# Design review: a nanobody against a Hymenobacter oxidase family protein

The target is a pyridoxamine 5'-phosphate oxidase family protein from Hymenobacter, or possibly one domain of it.

Target sequence: MAEQIAVSHDISKLVDKIKDIRIAMMTTVEPDGTLHSRPMFTHEPEANGTLWFFTEHDSKKIDEVQRDRRINLGYSKPEDNLYVAISGTANVVTDRAKIKELWTESLRGWFPKGQDDPNVALLKVTIDMGEFWDSPNATLLRAYTYAKAVLTGETYKAGPDEHAIVKP

The binder is a 118-residue nanobody (VHH), and both chains are numbered sequentially.

Starting design: QVQLVESGGGLVQAGGSLRLSCAASGSVSSIKNMGWYRQAPGKERELVAAITLSDGSTYYADSVKGRFTISRDNAKNTVYLQMNSLKPEDTAVYYCAAFGDFPGFPYWGQGTQVTVSS

Computed backbone of the complex, before any changes:
Amino acid sequence: MAEQIAVSHDISKLVDKIKDIRIAMMTTVEPDGTLHSRPMFTHEPEANGTLWFFTEHDSKKIDEVQRDRRINLGYSKPEDNLYVAISGTANVVTDRAKIKELWTESLRGWFPKGQDDPNVALLKVTIDMGEFWDSPNATLLRAYTYAKAVLTGETYKAGPDEHAIVKP
Amino acid sequence: QVQLVESGGGLVQAGGSLRLSCAASGSVSSIKNMGWYRQAPGKERELVAAITLSDGSTYYADSVKGRFTISRDNAKNTVYLQMNSLKPEDTAVYYCAAFGDFPGFPYWGQGTQVTVSS
Repeated sequence: MAEQIAVSHDISKLVDKIKDIRIAMMTTVEPDGTLHSRPMFTHEPEANGTLWFFTEHDSKKIDEVQRDRRINLGYSKPEDNLYVAISGTANVVTDRAKIKELWTESLRGWFPKGQDDPNVALLKVTIDMGEFWDSPNATLLRAYTYAKAVLTGETYKAGPDEHAIVKP
Repeated sequence: QVQLVESGGGLVQAGGSLRLSCAASGSVSSIKNMGWYRQAPGKERELVAAITLSDGSTYYADSVKGRFTISRDNAKNTVYLQMNSLKPEDTAVYYCAAFGDFPGFPYWGQGTQVTVSS
């Protein structure tokens, strides 16, 4: 049976799954081509799929992104069998109005001077492509799927709500 | 990797004082700020005080201003929280936190109980 992977241009499901996880491993490209990753907290995604991350303006990741804007975001929530992979383009944003809009007091530990601290910066990520895997609880589904396959000869096939590629 | 060890918690009568300490070890050069959170039963963890290690700039929650003082000893990689005029509502587990290069991801200590009795 030929493998079928749903392809969508609608990012709404992808965004909803990102909201459910929030914590990503962001991978950037170093000047020597090395891939480096660190955890990043995803701010509430915009309806159009734009992702925002707070960072320090004087961090090395700012220089890396300015040199090579390609990034990857890996999201995982193993307890829900939920995984998301994002290929994106990052831009550095220091606009004070946008920083004030997104600011939360939980950031005060990194920026004790508050939202007006000149070292506050944002990474704006545009999603170029995303892929997600969102399976139901595997234990119960595996038992049901095995019994159905034995009785009917059908193999379990993930629907577009469980596995899809999104090209916005 | 950063390890944080708190000490100084305990039981104290209202109006009393306690001094909390938090010693950082491991990759301490990556730490830029340190602070104290507290969490009472059934409540969200809240930031009480923070200090910028490089210049000593401080932040205090309104509920503790004038009563609590955060300070640092950079030679020992240690921060202190001097808690004066304690009230029963200050009763909580107090957590040391360290803030490095990745906003949203503090390093946490194990916590120390502070109980203020009337």

The site on the target combines a helical stretch including Arg108, Gly109 and Trp110, the following loop from Phe111 to Lys113, and strands carrying Ile23, Pro39, Met40, Phe41, Phe54 and Glu56. All structures and binding outcomes here are computed predictions, not measurements. Each mutant is made from and compared with the incumbent, the best design up to that point.

## 1. Leucine in place of Tyr59

Binder Tyr59, in CDR2, rests against target Arg108 and Pro112. With leucine there, the modelled interface deteriorates sharply, and the starting design remains the incumbent. The mutant cannot be placed on the target with confidence. A flat aromatic ring can lie along both an arginine and a proline, and leucine probably cannot reproduce that fit.

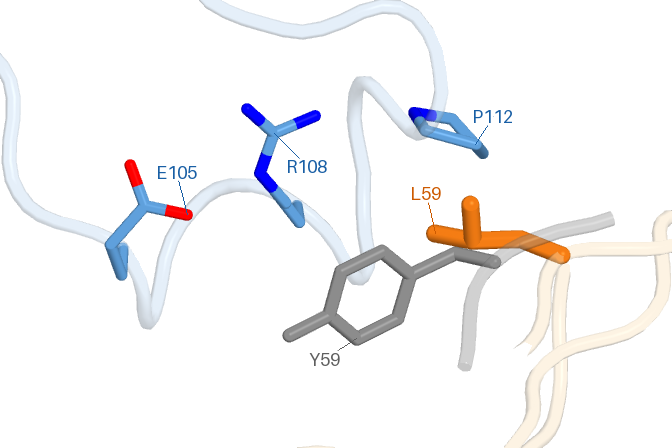
Leucine in place of Tyr59 near target Glu105, Arg108 and Pro112, with the old side chain gray, the new one orange and target residues blue. Here and below, any dashes link polar atoms that lie close in one sampled model; a bond that most other predictions lack is treated as absent in the text.

## 2. Tyrosine in place of Phe105

This mutation adds a hydroxyl to a CDR3 ring that touches target Ile23, Pro39, Met40 and Phe41. The modelled interface holds roughly level, so phenylalanine stays. Tyr105 keeps only Phe41. Binder Tyr37 gains a hydrogen bond to the backbone of target Glu105, binder Asn33 loses its bond to target Trp110, and binder Phe102 trades target Arg38 for Met40. These changes seem to cancel.

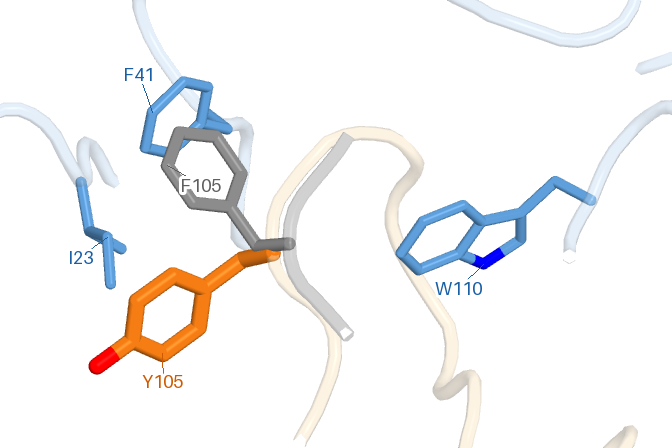
Tyrosine in place of Phe105 near target Ile23, Phe41 and Trp110, with the old binder laid onto the new pose.

## 3. Glycine in place of Asp101

In CDR3, Asp101 hydrogen-bonds through its backbone to target Lys61. Removing its side chain improves the modelled interface, and this mutant becomes the incumbent.

Gly101 only grazes target Glu56 and Trp110, but contacts shift elsewhere. In CDR2, Ala50 now meets target Pro112, while Asp55 forms a salt bridge with target Lys113 and Ser57 rests against that lysine. In CDR3, Gly100, Phe102 and Pro103 give up contacts with target Trp110, Arg38 and Phe54, respectively. Glycine's flexibility may let the binder settle differently, and shedding a negative charge near target Glu56 may also help.

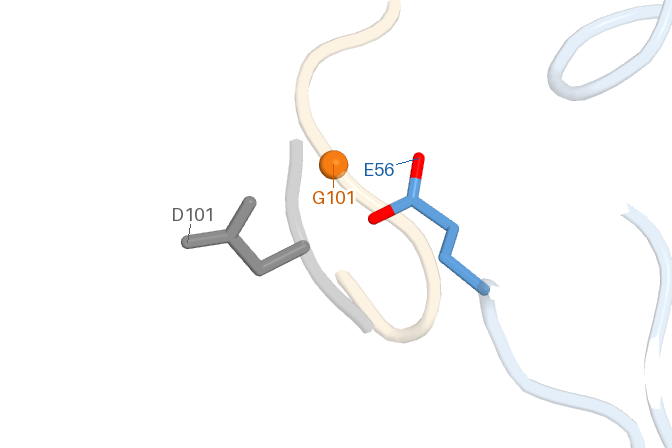
Glycine in place of Asp101, shown with target Glu56.

## 4. Leucine in place of Phe105

In the incumbent, this CDR3 ring lies against target Ile23 and Phe41. Leucine leaves the modelled interface essentially unchanged and is not kept. It finds no stable contact, and binder Phe102 loses its hold on target Thr55 and Glu56, while the backbone of binder Gly104 gains a hydrogen bond to target Trp110. Since tyrosine is also tolerated, position 105 appears to contribute little.

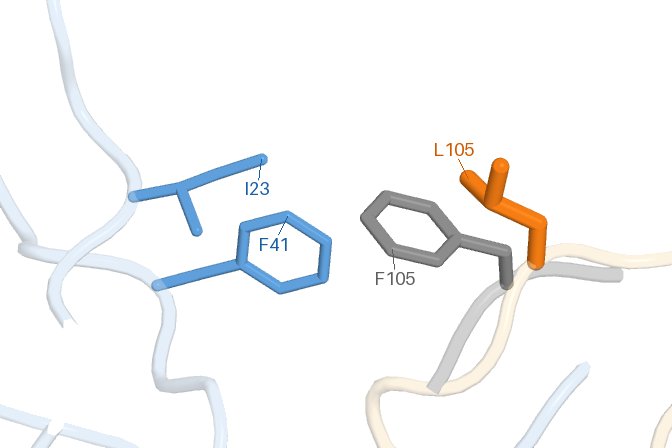
Leucine in place of Phe105, shown with target Ile23 and Phe41.

## 5. Tryptophan in place of Asn33, methionine in place of Pro103

Asn33, in CDR1, hydrogen-bonds to the backbone of target Gly109 and Trp110 and touches Pro112. Pro103, in CDR3, sits on target Met40 and Phe41. The pair of mutations makes the modelled interface deteriorate severely and is dropped. No reliable pose emerges. Tryptophan may be too bulky for asparagine's place, and methionine lacks proline's restraint on the loop, but either could be responsible.

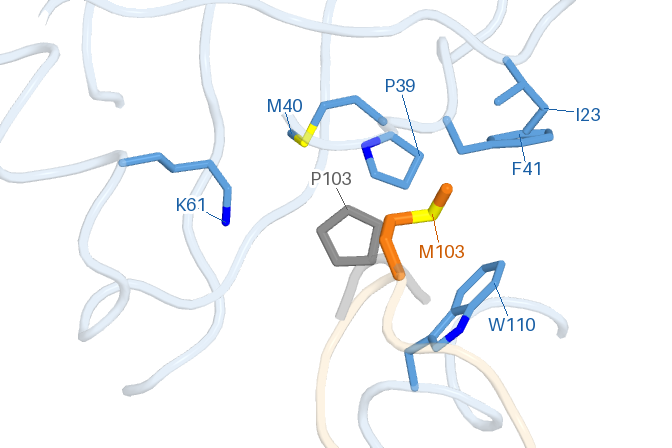
Methionine in place of Pro103, with target residues including Pro39, Met40, Phe41 and Trp110.

## 6. Isoleucine in place of Tyr59

A branched aliphatic side chain replaces the CDR2 ring that covers target Arg108 and Pro112. The modelled interface deteriorates greatly, and tyrosine stays. Ile59 still touches both partners, and binder Gly104 gains a backbone hydrogen bond to target Trp110. However, binder Ser57 leaves target Lys113, and binder Phe105 leaves target Ile23 and Phe41. Touching the same residues seems insufficient without the ring's shape.

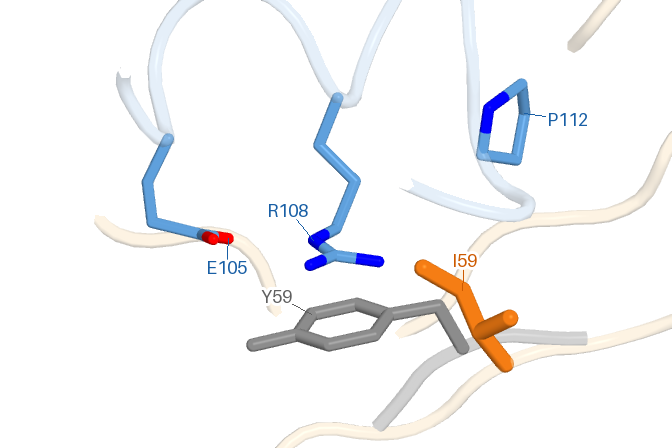
Isoleucine in place of Tyr59, shown with target Glu105, Arg108 and Pro112.

## 7. Isoleucine in place of Ala50

The methyl group of Ala50, in CDR2, touches target Pro112. Enlarging it makes little difference to the modelled interface, and the incumbent stands. Ile50 reaches target Gly109 as well, while binder Ser57 loses target Lys113. There appears to be room for bulk here but no net reward.

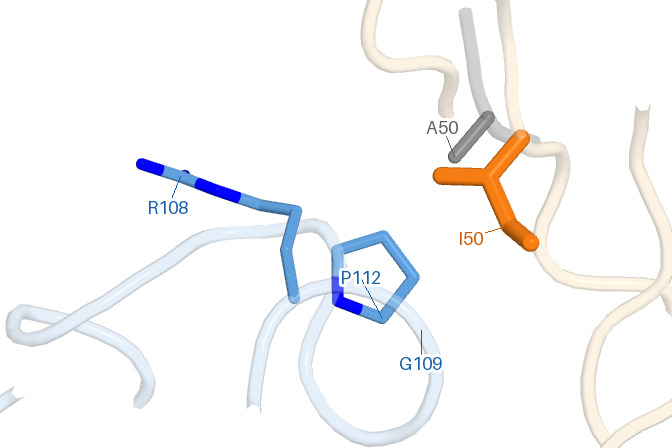
Isoleucine in place of Ala50, shown with target Arg108, Gly109 and Pro112.

## 8. Tyrosine in place of Lys32, methionine in place of Pro103

Lys32, in CDR1, forms a salt bridge with target Glu56, and binder Pro103 contacts target Met40 and Phe41. A steep deterioration of the modelled interface follows, and neither mutation is kept. The mutant's pose is too uncertain to interpret. Sharing Met103 with mutant 5 makes the loss of proline a suspect, though it is never tested alone and tyrosine also removes a charge pair.

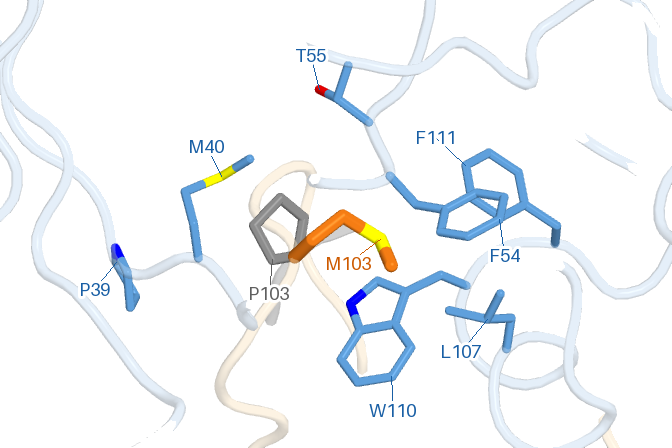
Methionine in place of Pro103, with target residues including Pro39, Met40, Phe54 and Trp110.

## 9. Valine in place of Thr52, methionine in place of Gly104

Thr52, in CDR2, brushes target Pro112, and Gly104, in CDR3, is only marginally in contact with target Phe41 and Trp110. The modelled interface improves, and both mutations enter the incumbent.

Val52 packs against target Pro112 and Lys113, and the backbone of Met104 hydrogen-bonds to target Trp110. Binder Lys32 loses its salt bridge, and binder Phe102 loses packing against target Thr55 and Glu56. Swapping a hydroxyl for a methyl plausibly suits the proline ring and lysine's hydrocarbon stem, while methionine may steady the loop. The credit cannot be divided between them.

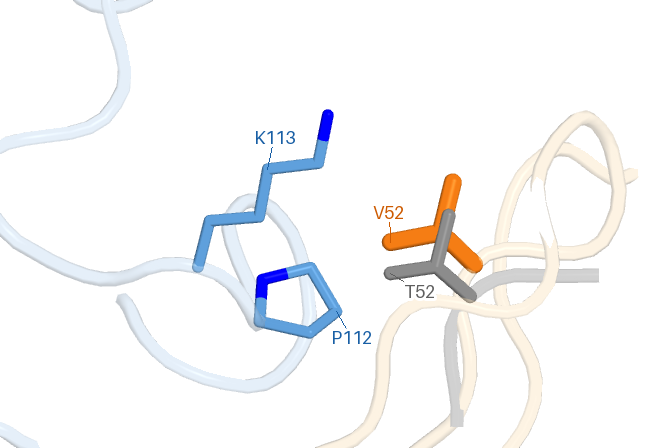
Valine in place of Thr52, shown with target Pro112 and Lys113.

## 10. Aspartate in place of Gly100

Gly100, in CDR3, makes only glancing contact with target Trp110. Aspartate causes the modelled interface to deteriorate, so glycine remains. Asp100 has no lasting partner, although binder Gly101 gains a backbone hydrogen bond to target Trp110 and binder Met104 reaches target Pro39. The contacts do not explain the decline; an unpaired charge or lost flexibility might.

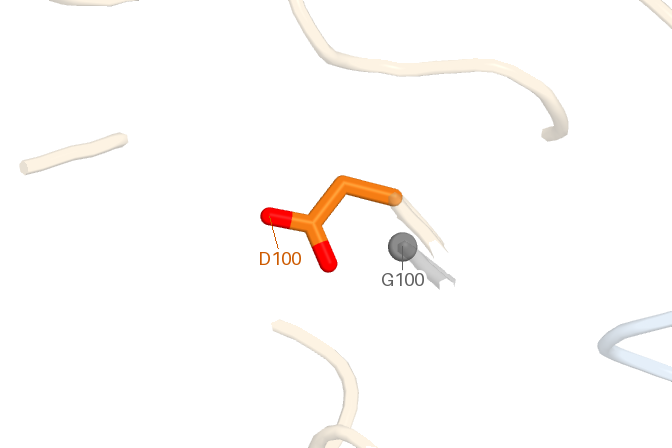
A close-up of aspartate in place of Gly100, with no target residue near enough to be drawn.

## 11. Tryptophan in place of Phe99

Phe99, in CDR3, lies over target Gly109 and Trp110. With the larger ring, the modelled interface is about as good as before, and the incumbent is retained. Trp99 keeps both partners, and binder Met104 touches target Pro39. Either aromatic seems able to cover the flat surface that the target's glycine leaves open.

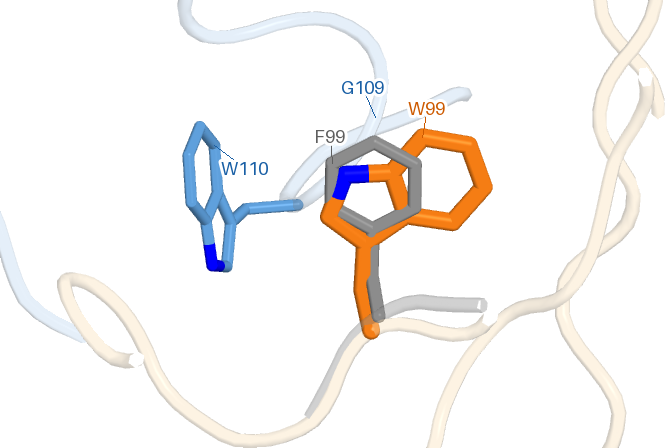
Tryptophan in place of Phe99, shown with target Gly109 and Trp110.

## 12. Valine in place of Tyr59

This mutation shortens the CDR2 side chain spanning target Arg108 and Pro112. The modelled interface deteriorates, and valine is discarded. Val59 reaches only Pro112, and binder Val52 and Ser57 both lose target Lys113, although binder Met104 gains target Pro39. The tyrosine may help position its CDR2 neighbours as well as making its own contacts.

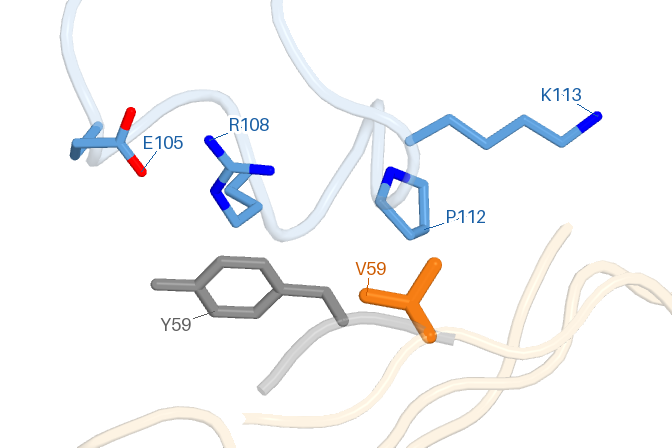
Valine in place of Tyr59, shown with target Glu105, Arg108, Pro112 and Lys113.

## 13. Threonine in place of Val52, alanine in place of Pro106

Binder Val52 contacts target Pro112 and Lys113, while Pro106, in CDR3, rests on target Trp110. Together the mutations bring a deterioration in the modelled interface, and both are set aside. Thr52 again just skims Pro112, Ala106 still touches Trp110, and binder Met104 picks up target Pro39. This fits a preference for a nonpolar residue at 52, but losing proline's rigidity could also contribute.

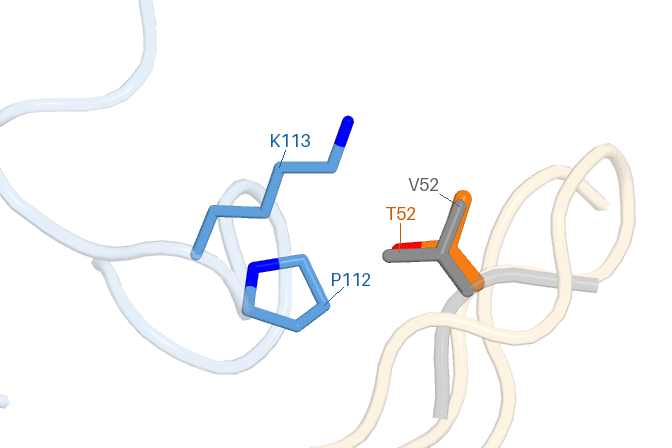
Threonine in place of Val52, shown with target Pro112 and Lys113.

## 14. Arginine in place of Asn33, leucine in place of Met104

Binder Asn33 bonds to the backbone of target Gly109 and Trp110 and touches Pro112; the backbone of binder Met104 bonds to target Trp110. The modelled interface deteriorates heavily, leaving the incumbent in place.

Arg33 loses the Gly109 bond but keeps the other contacts, packs against Trp110 and adds a salt bridge to target Glu56. Leu104 keeps the backbone bond and adds target Pro39. Such gains do not account for the outcome. Along with mutant 5, it suggests that position 33 needs a compact polar residue, though both mutants carry a second mutation.

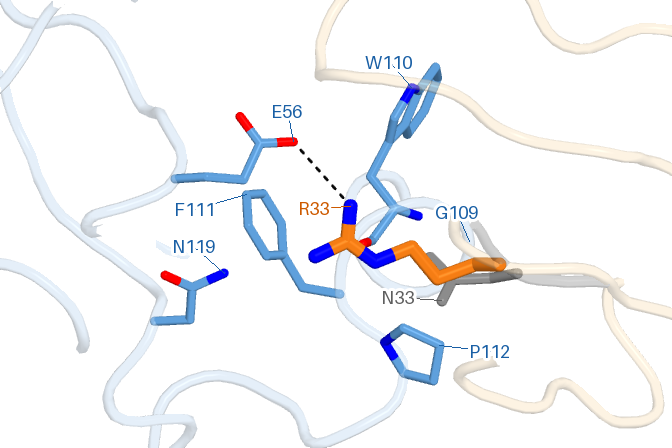
Arginine in place of Asn33, with target residues including Glu56, Gly109, Trp110 and Pro112.

## 15. Glycine in place of Tyr59

Here the CDR2 side chain lying on target Arg108 and Pro112 is removed altogether. The modelled interface deteriorates by a wide margin, and tyrosine is retained. Gly59 scarcely reaches either partner, and binder Val52 loses target Lys113. The missing ring probably leaves a gap that nothing else fills.

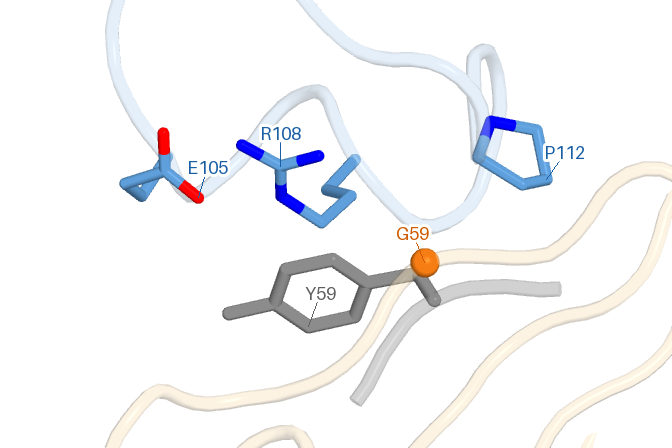
Glycine in place of Tyr59, shown with target Glu105, Arg108 and Pro112.

## 16. Threonine in place of Ser57, lysine in place of Phe99

Ser57, in CDR2, touches target Lys113, and binder Phe99 covers target Gly109 and Trp110. In this mutant the modelled interface deteriorates, so neither mutation goes forward. Both new residues keep the old partners, but binder Asn33 loses its hydrogen bond to target Gly109. A charged, flexible lysine may substitute poorly for a ring, although threonine's effect cannot be separated.

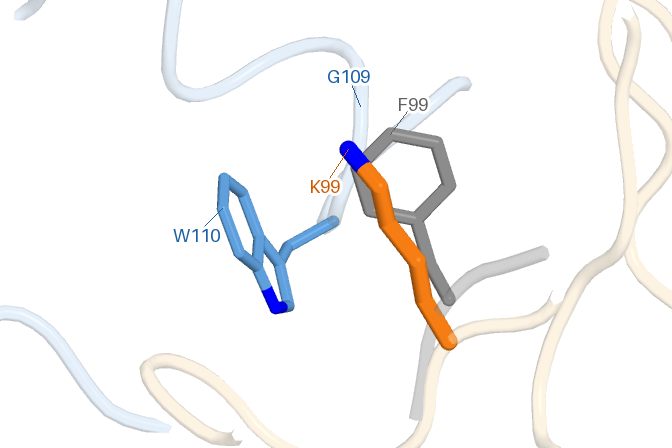
Lysine in place of Phe99, shown with target Gly109 and Trp110.

## 17. Methionine in place of Tyr59, leucine in place of Phe102

Binder Tyr59 lies on target Arg108 and Pro112. Phe102, in CDR3, nestles among target Phe41, Phe54, Leu107, Trp110 and Phe111, with a backbone hydrogen bond to Glu56. Replacing both rings makes the modelled interface deteriorate, and the incumbent holds. Met59 keeps its partners, but Leu102 no longer reaches target Phe41, and binder Val52 loses target Lys113. Leucine may underfill this aromatic pocket, though losing Tyr59 could alone explain the result.

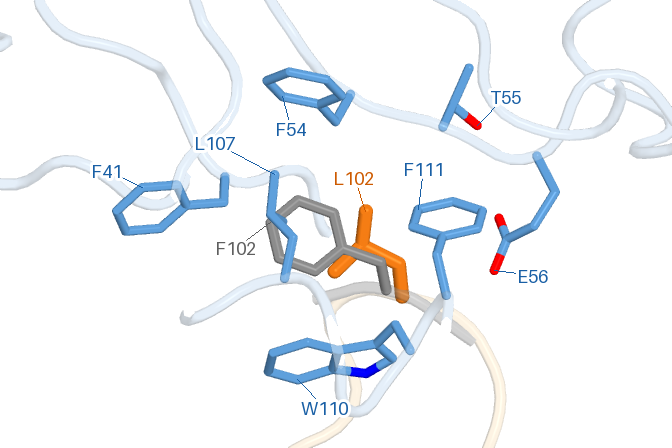
Leucine in place of Phe102, with target residues including Phe41, Phe54, Leu107, Trp110 and Phe111.

## The final design

The best design is mutant 9, carrying valine in place of Thr52, glycine in place of Asp101 and methionine in place of Gly104. Its modelled interface is greatly improved over the start and is predicted with confidence.

Final sequence: QVQLVESGGGLVQAGGSLRLSCAASGSVSSIKNMGWYRQAPGKERELVAAIVLSDGSTYYADSVKGRFTISRDNAKNTVYLQMNSLKPEDTAVYYCAAFGGFPMFPYWGQGTQVTVSS

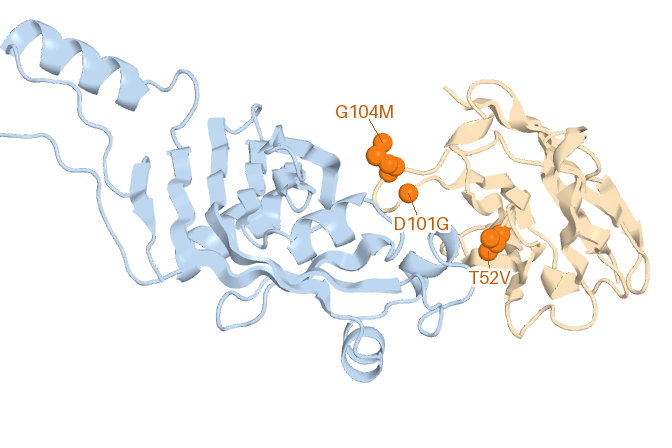
The final complex, with the target pale blue, the binder pale orange and side chains that differ from the start as orange spheres.

## What this target wants from a binder

The predictions favor close coverage of the target from Arg108 to Lys113. The clearest preference is tyrosine at binder position 59, over target Arg108 and Pro112, since every mutant lacking it fares worse. Around it, the favored design has nonpolar Val52 against target Pro112 and Lys113, Asp55 pairing with that lysine, and compact Asn33 bonding to the target backbone.

In CDR3, the models favor an aromatic at 99, glycines at 100 and 101, Phe102 in the hydrophobic pocket and Pro103 on the target strand from Pro39 to Phe41, with Met104 and Pro106 at target Trp110. Support for binder positions 33, 52, 102, 103, 104 and 106 comes from contacts and paired mutations, so it is less certain. Positions 50 and 105 tolerate the substitutions tried, without predicted gain.

The predictions argue against aliphatic residues or glycine at binder position 59, aspartate at 100 or 101 and, more tentatively, bulk at 33, lysine at 99 or methionine at 103. An added contact, even a salt bridge, does not by itself mean better predicted binding.